User: My target is a type II toxin-antitoxin system HicB family antitoxin from Planctomycetia, or possibly one domain of it. The site spans strands, loops and helical residues, and the binder is an antibody Fv.

Target sequence: MTDLPTTSKKDQPAFGCVVYVSRTESGRAQGRVANLDGVETEGASERDVLSTIVREVRARIAEHMEREEEVPWLDPPAEKGPGEVKRFLPLHL

Starting Fv: VH: EVQLVESGGGLVQPGRSLRLSCAASGFTFDDYAMNWVRQAPGKGLEWVSGINADGGYTSYADSVQGRFTISRDNGKNSLYLQMNSLRAEDTALYFCAKGNTSFAAPFALKVWGQGTMVTVSS VL: QSELTQPRSVSGSPGQSVTISCTGSSSNVRNGYLVHWYQQHPGKAPKLLISGTKNRPSGVPDRFSGSKSGNTASLTISGLQAEDEADYYCQSGDLSLNVKVFGTGTDVTVL

A model of the two together, with the target as the first chain:
């Protein structure tokens, strides 16, 4: 009998991004990616916002990989603003 | 100027433990993923472990999984590697390396320290 | 271990070109993955030389260039100079295992 494969490898995230989440004036959730320009959204809940951001970041990564280009991660990342909470968001391709 | 200074290396017997430290300066430490890479004498580079900016995610090479623990203290701008159950094949110069603001396996290691030597021998 | 194979050594005369290959698999080189290159002089830490397969970081001379085709990435040093004598490593990642992978290393000698 051979050793069973470990499940930790298939569950490990491939990438991560940093997201600032907050509330709009109307009380909706909103978010923006700190380490990648031009990814932001709003929605009914933080979960909806983060789900949309994951989808958009994943698409950006895939597009750059297809063109064999580096993803232009910001270095340093954007600064956190008032009322924002920082989230470290792992993602899989 | 970005600087990474490793310490804590030394001569230890097999089966013992050692803790490495890396002091970071010249950048906002908690914005970046950090890594350990080792190089056995006369040999090539081997990635050992990585940790994301807030310490919430870690990854390890198969050769050290279960024995080594990477950690960070962002208040002290410091990265650590706890090495347990050391073996002769862990003998190497251990480098601290600054990663990207995104934690990921395909990203380059932009800035390296000069390393701290670990020798595991009876 | 490394899935990225490099020649053990290459050599050239000053002013000539040398090319270092880095051969992997579809999981770490071909499928849109980027390959990075490091230079390491004796007794020194590695230094990032090429990122993203072909991009030179600030301060790297334009005689260093990178490319990729199929499962092979290449680093070319044109106009070889004495200070280019060093070890060179390629590096990629394996997304399925979430690990970084270094090549076996190449010793460049300037004749």
């Amino acid at each position: 009998m051979t050793d069973l494969p470990t499940t930790s490898k298939k569950d490990q995230p491939a990438f991560g991004c940093v997201v600032y989440v907050s509330r709009t004036e109307s009380g909706r959730a909103q978010g923006r990616v700190a380490n990648l320009d031009g990814v932001e959204t709003e929605g009914a809940s933080e979960r909806d916002v983060l789900s949309t951001i994951v989808r958009e970041v994943r698409a950006r990564i895939a597009e750059h990989m297809e063109r064999e280009e580096e993803v232009p991660w910001l270095d340093p990342p954007a600064e956190k603003g008032p009322g924002e909470v920082k989230r470290f968001l792992p993602l899989h391709l | 100027e970005v600087q990474l200074v490793e310490s804590g290396g030394g001569l230890v017997q097999p089966g013992r433990s050692l803790r490495l430290s890396c002091a970071a300066s010249g950048f906002t430490f908690d914005d970046y993923a950090m890594n350990w890479v080792r190089q056995a004498p006369g040999k090539g580079l081997e990635w050992v472990s990585g940790i994301n900016a807030d310490g919430g995610y870690t990854s390890y090479a198969d050769s050290v999984q279960g024995r080594f623990t990477i950690s960070r203290d962002n208040g002290k701008n410091s990265l650590y590697l706890q090495m347990n159950s050391l073996r002769a094949e862990d003998t190497a110069l251990y480098f601290c390396a600054k990663g990207n603001t995104s934690f990921a396996a395909p990203f380059a290691l932009k800035v390296w320290g000069q390393g701290t030597m670990v020798t595991v021998s009876s | 271990q490394s899935e990225l194979t490099q020649p053990r050594s290459v050599s050239g005369s000053p002013g000539q070109s040398v090319t270092i290959s880095c051969t992997g698999s579809s999981s770490n080189v071909r499928n849109g993955y980027l390959v990075h290159w490091y230079q390491q002089h004796p007794g020194k830490a590695p230094k990032l030389l090429i990122s993203g397969t072909k991009n030179r970081p600030s301060g790297v001379p334009d005689r260093f260039s990178g490319s990729k085709s199929g499962n092979t990435a290449s680093l070319t040093i044109s106009g070889l100079q004495a200070e280019d004598e060093a070890d060179y490593y390629c590096q990629s990642g394996d997304l399925s295992l979430n690990v970084k992978v270094f090549g076996t290393g190449t010793d460049v000698t300037v004749l």

How are mutations judged?

Model: Structures and binding effects are all computed, with nothing measured experimentally. Each candidate is compared with the parent, the best design so far. HC and LC denote the binder's heavy and light chains, and numbering is sequential along each chain.

User: LC Tyr33 in CDR-L1 rests against target Met65. What does Y33N do?

Model: It is predicted to be tolerated, ranking about level, and the parent stays. Asn33 makes no lasting target contact, so the Met65 contact alone seems to contribute little.

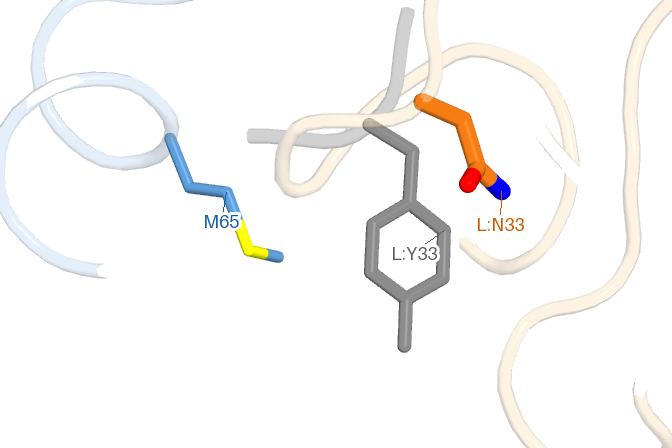
LC Y33N near target Met65, with the old side chain gray, the new one orange and target residues blue. These views use one predicted model apiece and draw its polar contacts as dashes; the discussion ignores those that don't recur across predictions.

User: HC Pro106 in CDR-H3 lies against target Phe15. What about P106S?

Model: This candidate ranks better and becomes the parent. Ser106 only grazes Phe15, but target Phe88 trades HC Ala53 and Asp54 for HC Asn52 and Tyr57, and the HC Thr58 backbone hydrogen-bonds to target Gln12. Removing proline's constraint may let the heavy chain settle differently.

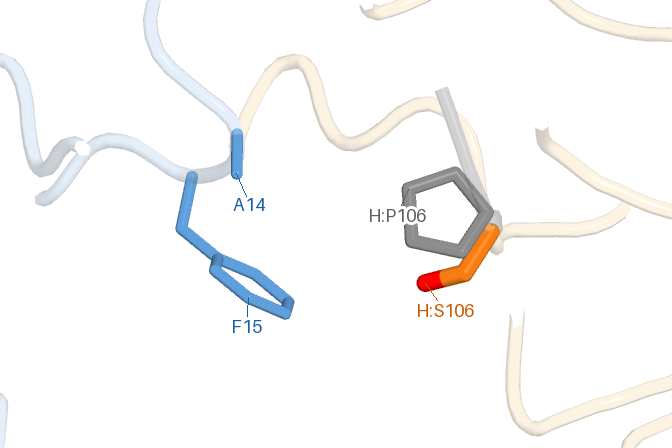
HC P106S beside target Ala14 and Phe15.

User: HC Ala104 also contacts target Phe15. How does A104M fare?

Model: It is predicted to bind more weakly. Methionine reaches target Ala14 as well as Phe15, and HC Asp30 gains a salt bridge to target Lys86. Those gains don't explain the result; perhaps the long side chain is awkward so near the strand.

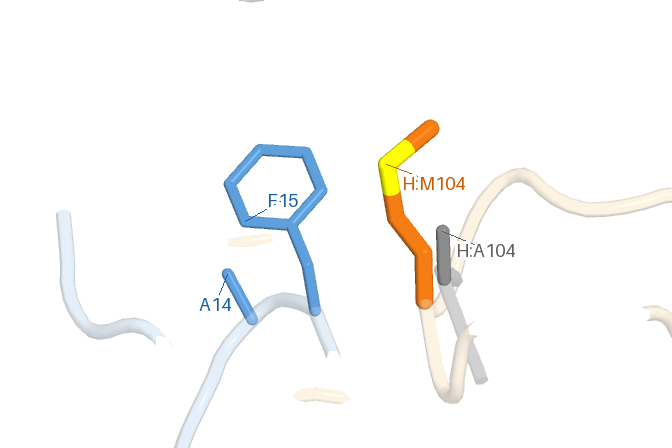
HC A104M beside target Ala14 and Phe15.

User: LC Asn98 in CDR-L3 touches target Gln12 and hydrogen-bonds to the Pro13 backbone. And N98Y?

Model: It ranks worse. Tyrosine retains both interactions and adds packing against target Pro13 and Ala14, yet target Phe88 returns to its earlier partners. The larger ring may shift how the Fv sits.

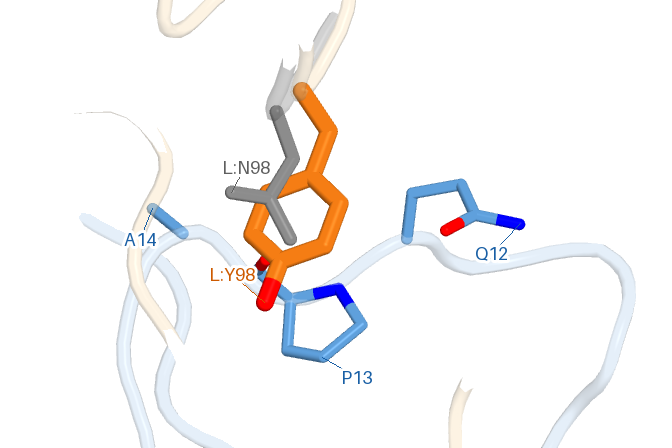
LC N98Y with target Gln12, Pro13 and Ala14.

User: Back at HC Ala104, against target Phe15, what does A104S do?

Model: It is predicted to boost binding and is carried forward. Serine keeps the Phe15 contact and adds a hydrogen bond to the target Ala14 backbone. Unlike methionine, it offers a polar partner with little added bulk, which probably suits this strand.

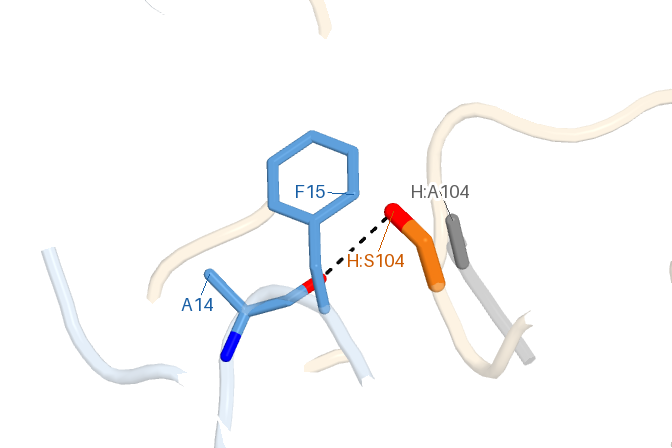
HC A104S beside target Ala14 and Phe15.

User: HC Ser102 hydrogen-bonds to the backbone of target Gly16 and touches Trp73. What about S102F?

Model: Predicted binding is about unchanged, so serine stays. The ring contacts target Phe15, Gly16, Trp73 and Phe88, but the Gly16 hydrogen bond disappears, as do some contacts from HC Tyr57 and Thr58. Gains and losses may cancel.

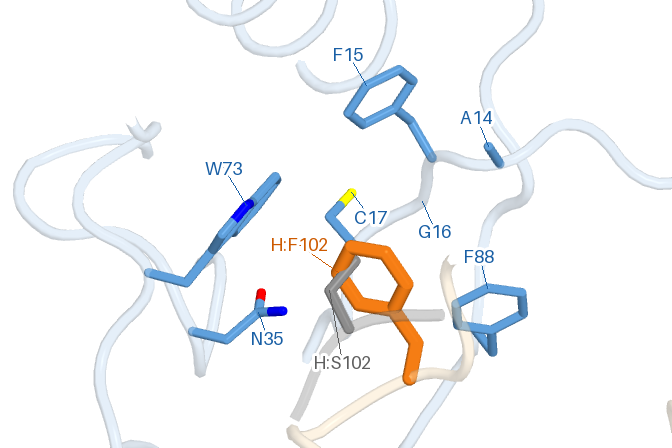
HC S102F among target residues including Phe15, Gly16, Trp73 and Phe88.

User: HC Thr101 hydrogen-bonds to target Asn35 and the Leu74 backbone, and leans on Pro77. How does T101V compare?

Model: The mutation is predicted to be damaging. Valine sits against target Val18, Asn35 and Pro77 but makes none of those hydrogen bonds. Since the two side chains are similar in size, the hydroxyl is probably what matters.

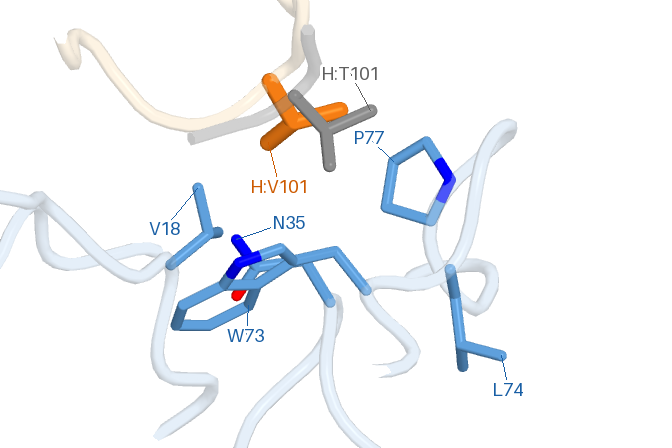
HC T101V with target Val18, Asn35, Trp73, Leu74 and Pro77.

User: LC His36 just brushes target Glu70. What happens with H36P?

Model: The candidate is predicted to bind worse. Proline has no stable target contact, and packing rearranges elsewhere, with LC Leu95 leaving target Phe15. It may distort the end of CDR-L1.

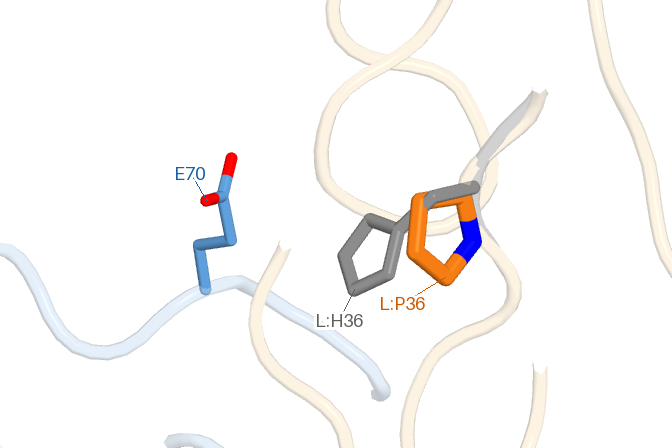
LC H36P near target Glu70.

User: LC Gly52 in CDR-L2 also has only marginal contact with target Glu70. And G52K?

Model: It is predicted to diminish binding. Lysine forms a salt bridge with Glu70, but LC Ser51 and Asn55 lose their hydrogen bonds to that residue. The charge pair apparently fails to repay the network it displaces.

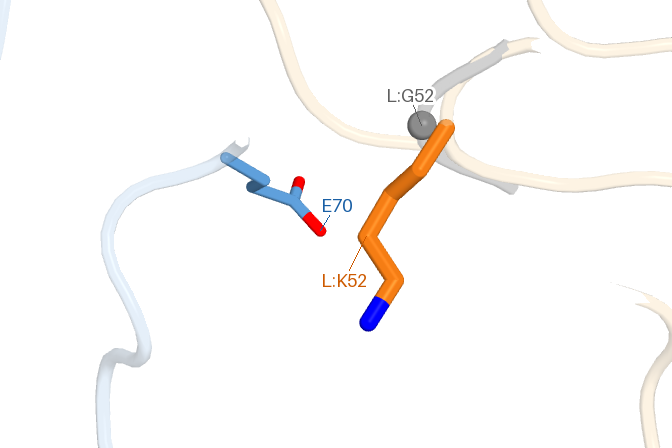
LC G52K near target Glu70.

User: HC Ala105 scarcely reaches target Ala14. What does A105V do?

Model: It ranks worse. Valine finds no consistent target partner, and LC Asn98 loses its hydrogen bond to target Pro13. The branched side chain may disturb the neighbouring loop.

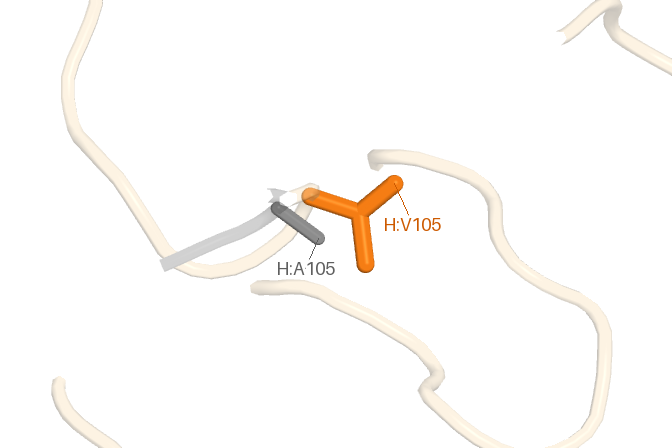
HC A105V, with no target residue close enough to be drawn.

User: In this parent, LC Tyr33 touches target Met65 and Glu68 and hydrogen-bonds to the Glu69 backbone. What about Y33H?

Model: Weaker binding is predicted. Histidine holds none of those contacts, perhaps for lack of reach. Asparagine is tolerated in the starting design, but there tyrosine touches only Met65, so it plausibly has more to lose here.

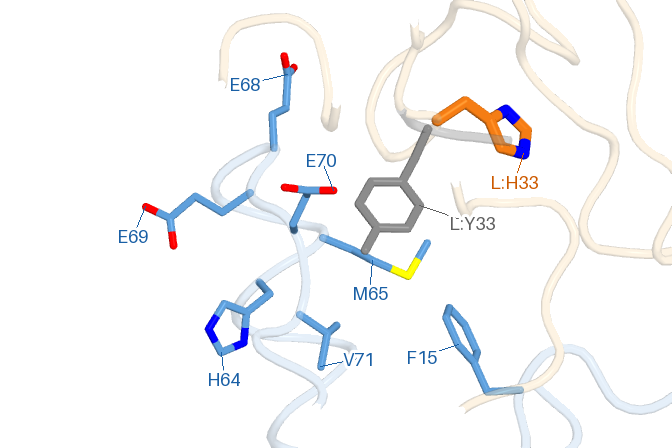
LC Y33H among target residues including Met65, Glu68 and Glu69.

User: HC Phe103 sits against target Pro13. How does F103P fare?

Model: This candidate ranks far worse. Proline loses steady contact with the target, HC Thr101 loses its bond to target Leu74, and HC Ser102 leaves target Trp73. Removing the ring while constraining the backbone likely reshapes this stretch of CDR-H3.

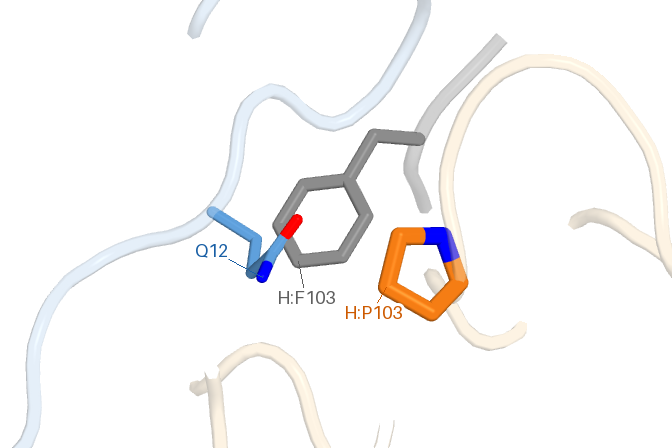
HC F103P near target Gln12, with the old binder laid onto the new pose.

User: HC Phe107 contacts target Phe15 and Trp73. What does F107D do?

Model: It is predicted to be advantageous, and this candidate becomes the parent. Aspartate only skims Trp73 and nothing is gained elsewhere, so the contacts don't explain the improvement.

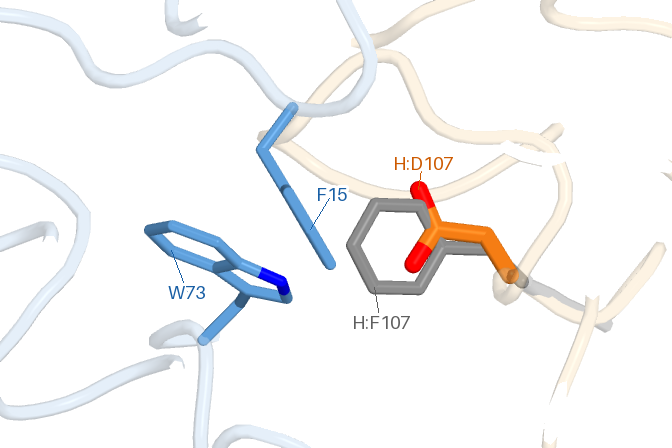
HC F107D with target Phe15 and Trp73.

User: LC Leu95 in CDR-L3 nestles against target Phe15 and Leu93. And L95H?

Model: It is predicted to bind far more weakly. Histidine keeps Phe15 but loses Leu93, while HC Phe103 leaves target Pro13 and LC Tyr33 leaves target Glu68 and Glu69. A polar ring probably fits this hydrophobic patch poorly, unsettling both chains.

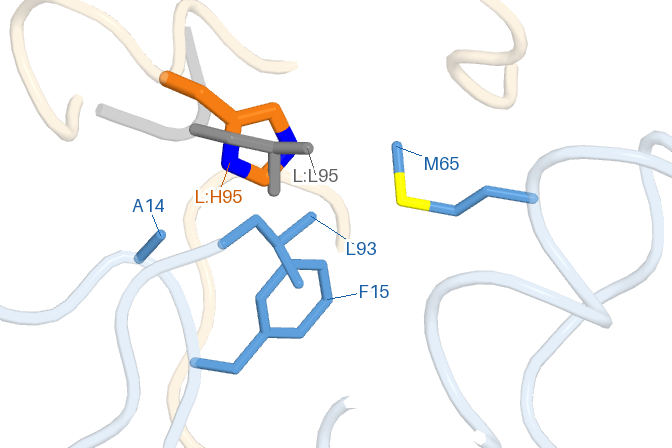
LC L95H with target Ala14, Phe15, Met65 and Leu93.

User: LC Ser51, in the framework, hydrogen-bonds to target Glu70. What about S51R?

Model: The mutation is predicted to be tolerated, with no clear gain, so the parent stays. Arginine lies against Glu70 and forms a salt bridge, apparently an even trade. Unlike LC Lys52, it spares the bond from LC Asn55.

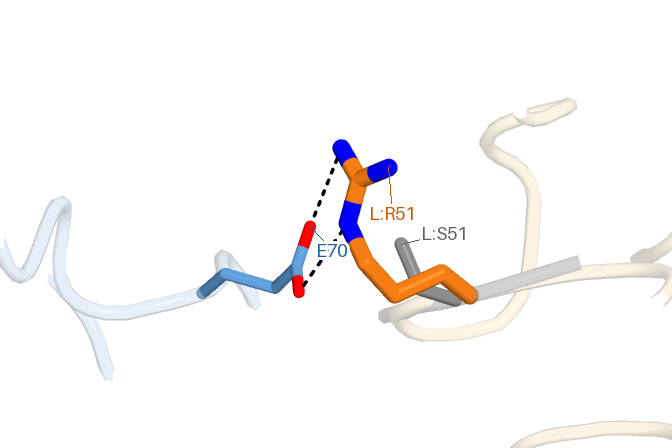
LC S51R near target Glu70.

User: HC Ser106 lightly touches target Phe15. How does S106G compare?

Model: It ranks worse. Glycine has no steady target contact, and LC Tyr33 slips off target Glu68. Serine outranks both proline and glycine, suggesting that this loop can be too loose as well as too constrained.

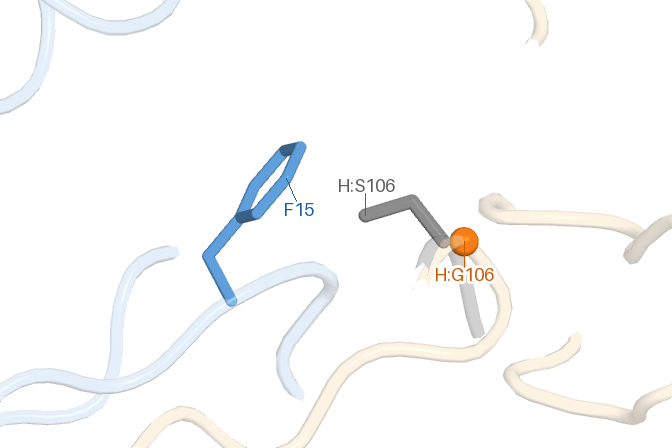
HC S106G near target Phe15.

User: LC Leu34 lies along target Glu69 and Glu70. What happens with L34H?

Model: It is predicted to bind worse. Histidine keeps both contacts and hydrogen-bonds to both backbones, but LC Tyr33 loses its hold on target Glu68 and Glu69, and LC Lys68 loses its salt bridge to target Glu68. The new bonds seem to cost more than they return.

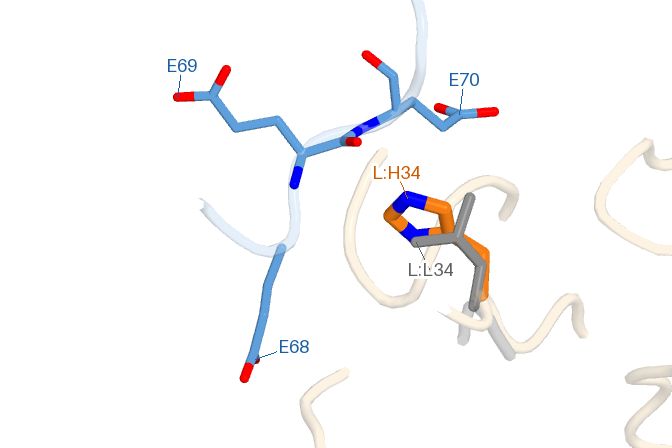
LC L34H with target Glu68, Glu69 and Glu70.

User: Which design is best overall?

Model: The one carrying HC P106S, A104S and F107D, all in CDR-H3. It ranks far better than the start, and its interface is predicted with confidence.

Final Fv: VH: EVQLVESGGGLVQPGRSLRLSCAASGFTFDDYAMNWVRQAPGKGLEWVSGINADGGYTSYADSVQGRFTISRDNGKNSLYLQMNSLRAEDTALYFCAKGNTSFSASDALKVWGQGTMVTVSS VL: QSELTQPRSVSGSPGQSVTISCTGSSSNVRNGYLVHWYQQHPGKAPKLLISGTKNRPSGVPDRFSGSKSGNTASLTISGLQAEDEADYYCQSGDLSLNVKVFGTGTDVTVL

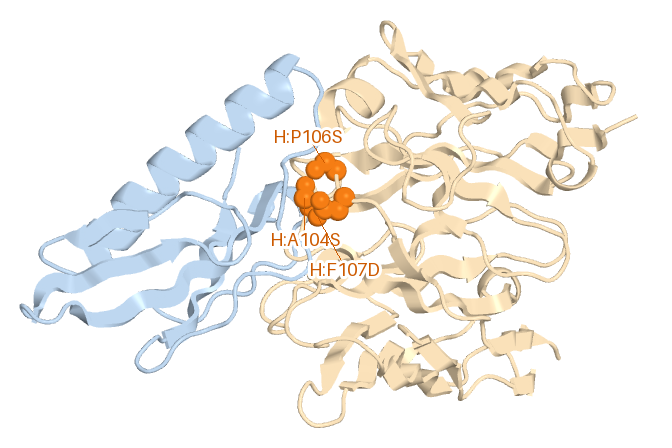
The whole final complex, with the target pale blue, the binder pale orange and side chains that differ from the start as orange spheres.

User: What does this target want from a binder?

Model: The predictions favor a CDR-H3 that hydrogen-bonds to the target backbone through small polar residues: HC Thr101 to target Leu74, HC Ser102 to target Gly16 and HC Ser104 to target Ala14, although HC 102 also tolerates phenylalanine. They favor HC Phe103 against target Pro13 and Phe88, serine at HC 106 and, for unclear reasons, aspartate over phenylalanine at HC 107.

On the light chain, they favor hydrophobic Leu95 against target Phe15 and Leu93, and compact Asn98 beside target Pro13. The target's acidic Glu68 to Glu70 loop is held by LC Tyr33, Leu34, Ser51, Asn55 and Lys68, with arginine tolerated at LC 51.

The predictions argue most strongly against proline at HC 103 and histidine at LC 95. They also disfavor extra bulk at HC 104 and 105, proline at LC 36, and new bonds to the acidic loop that displace those of neighbouring residues.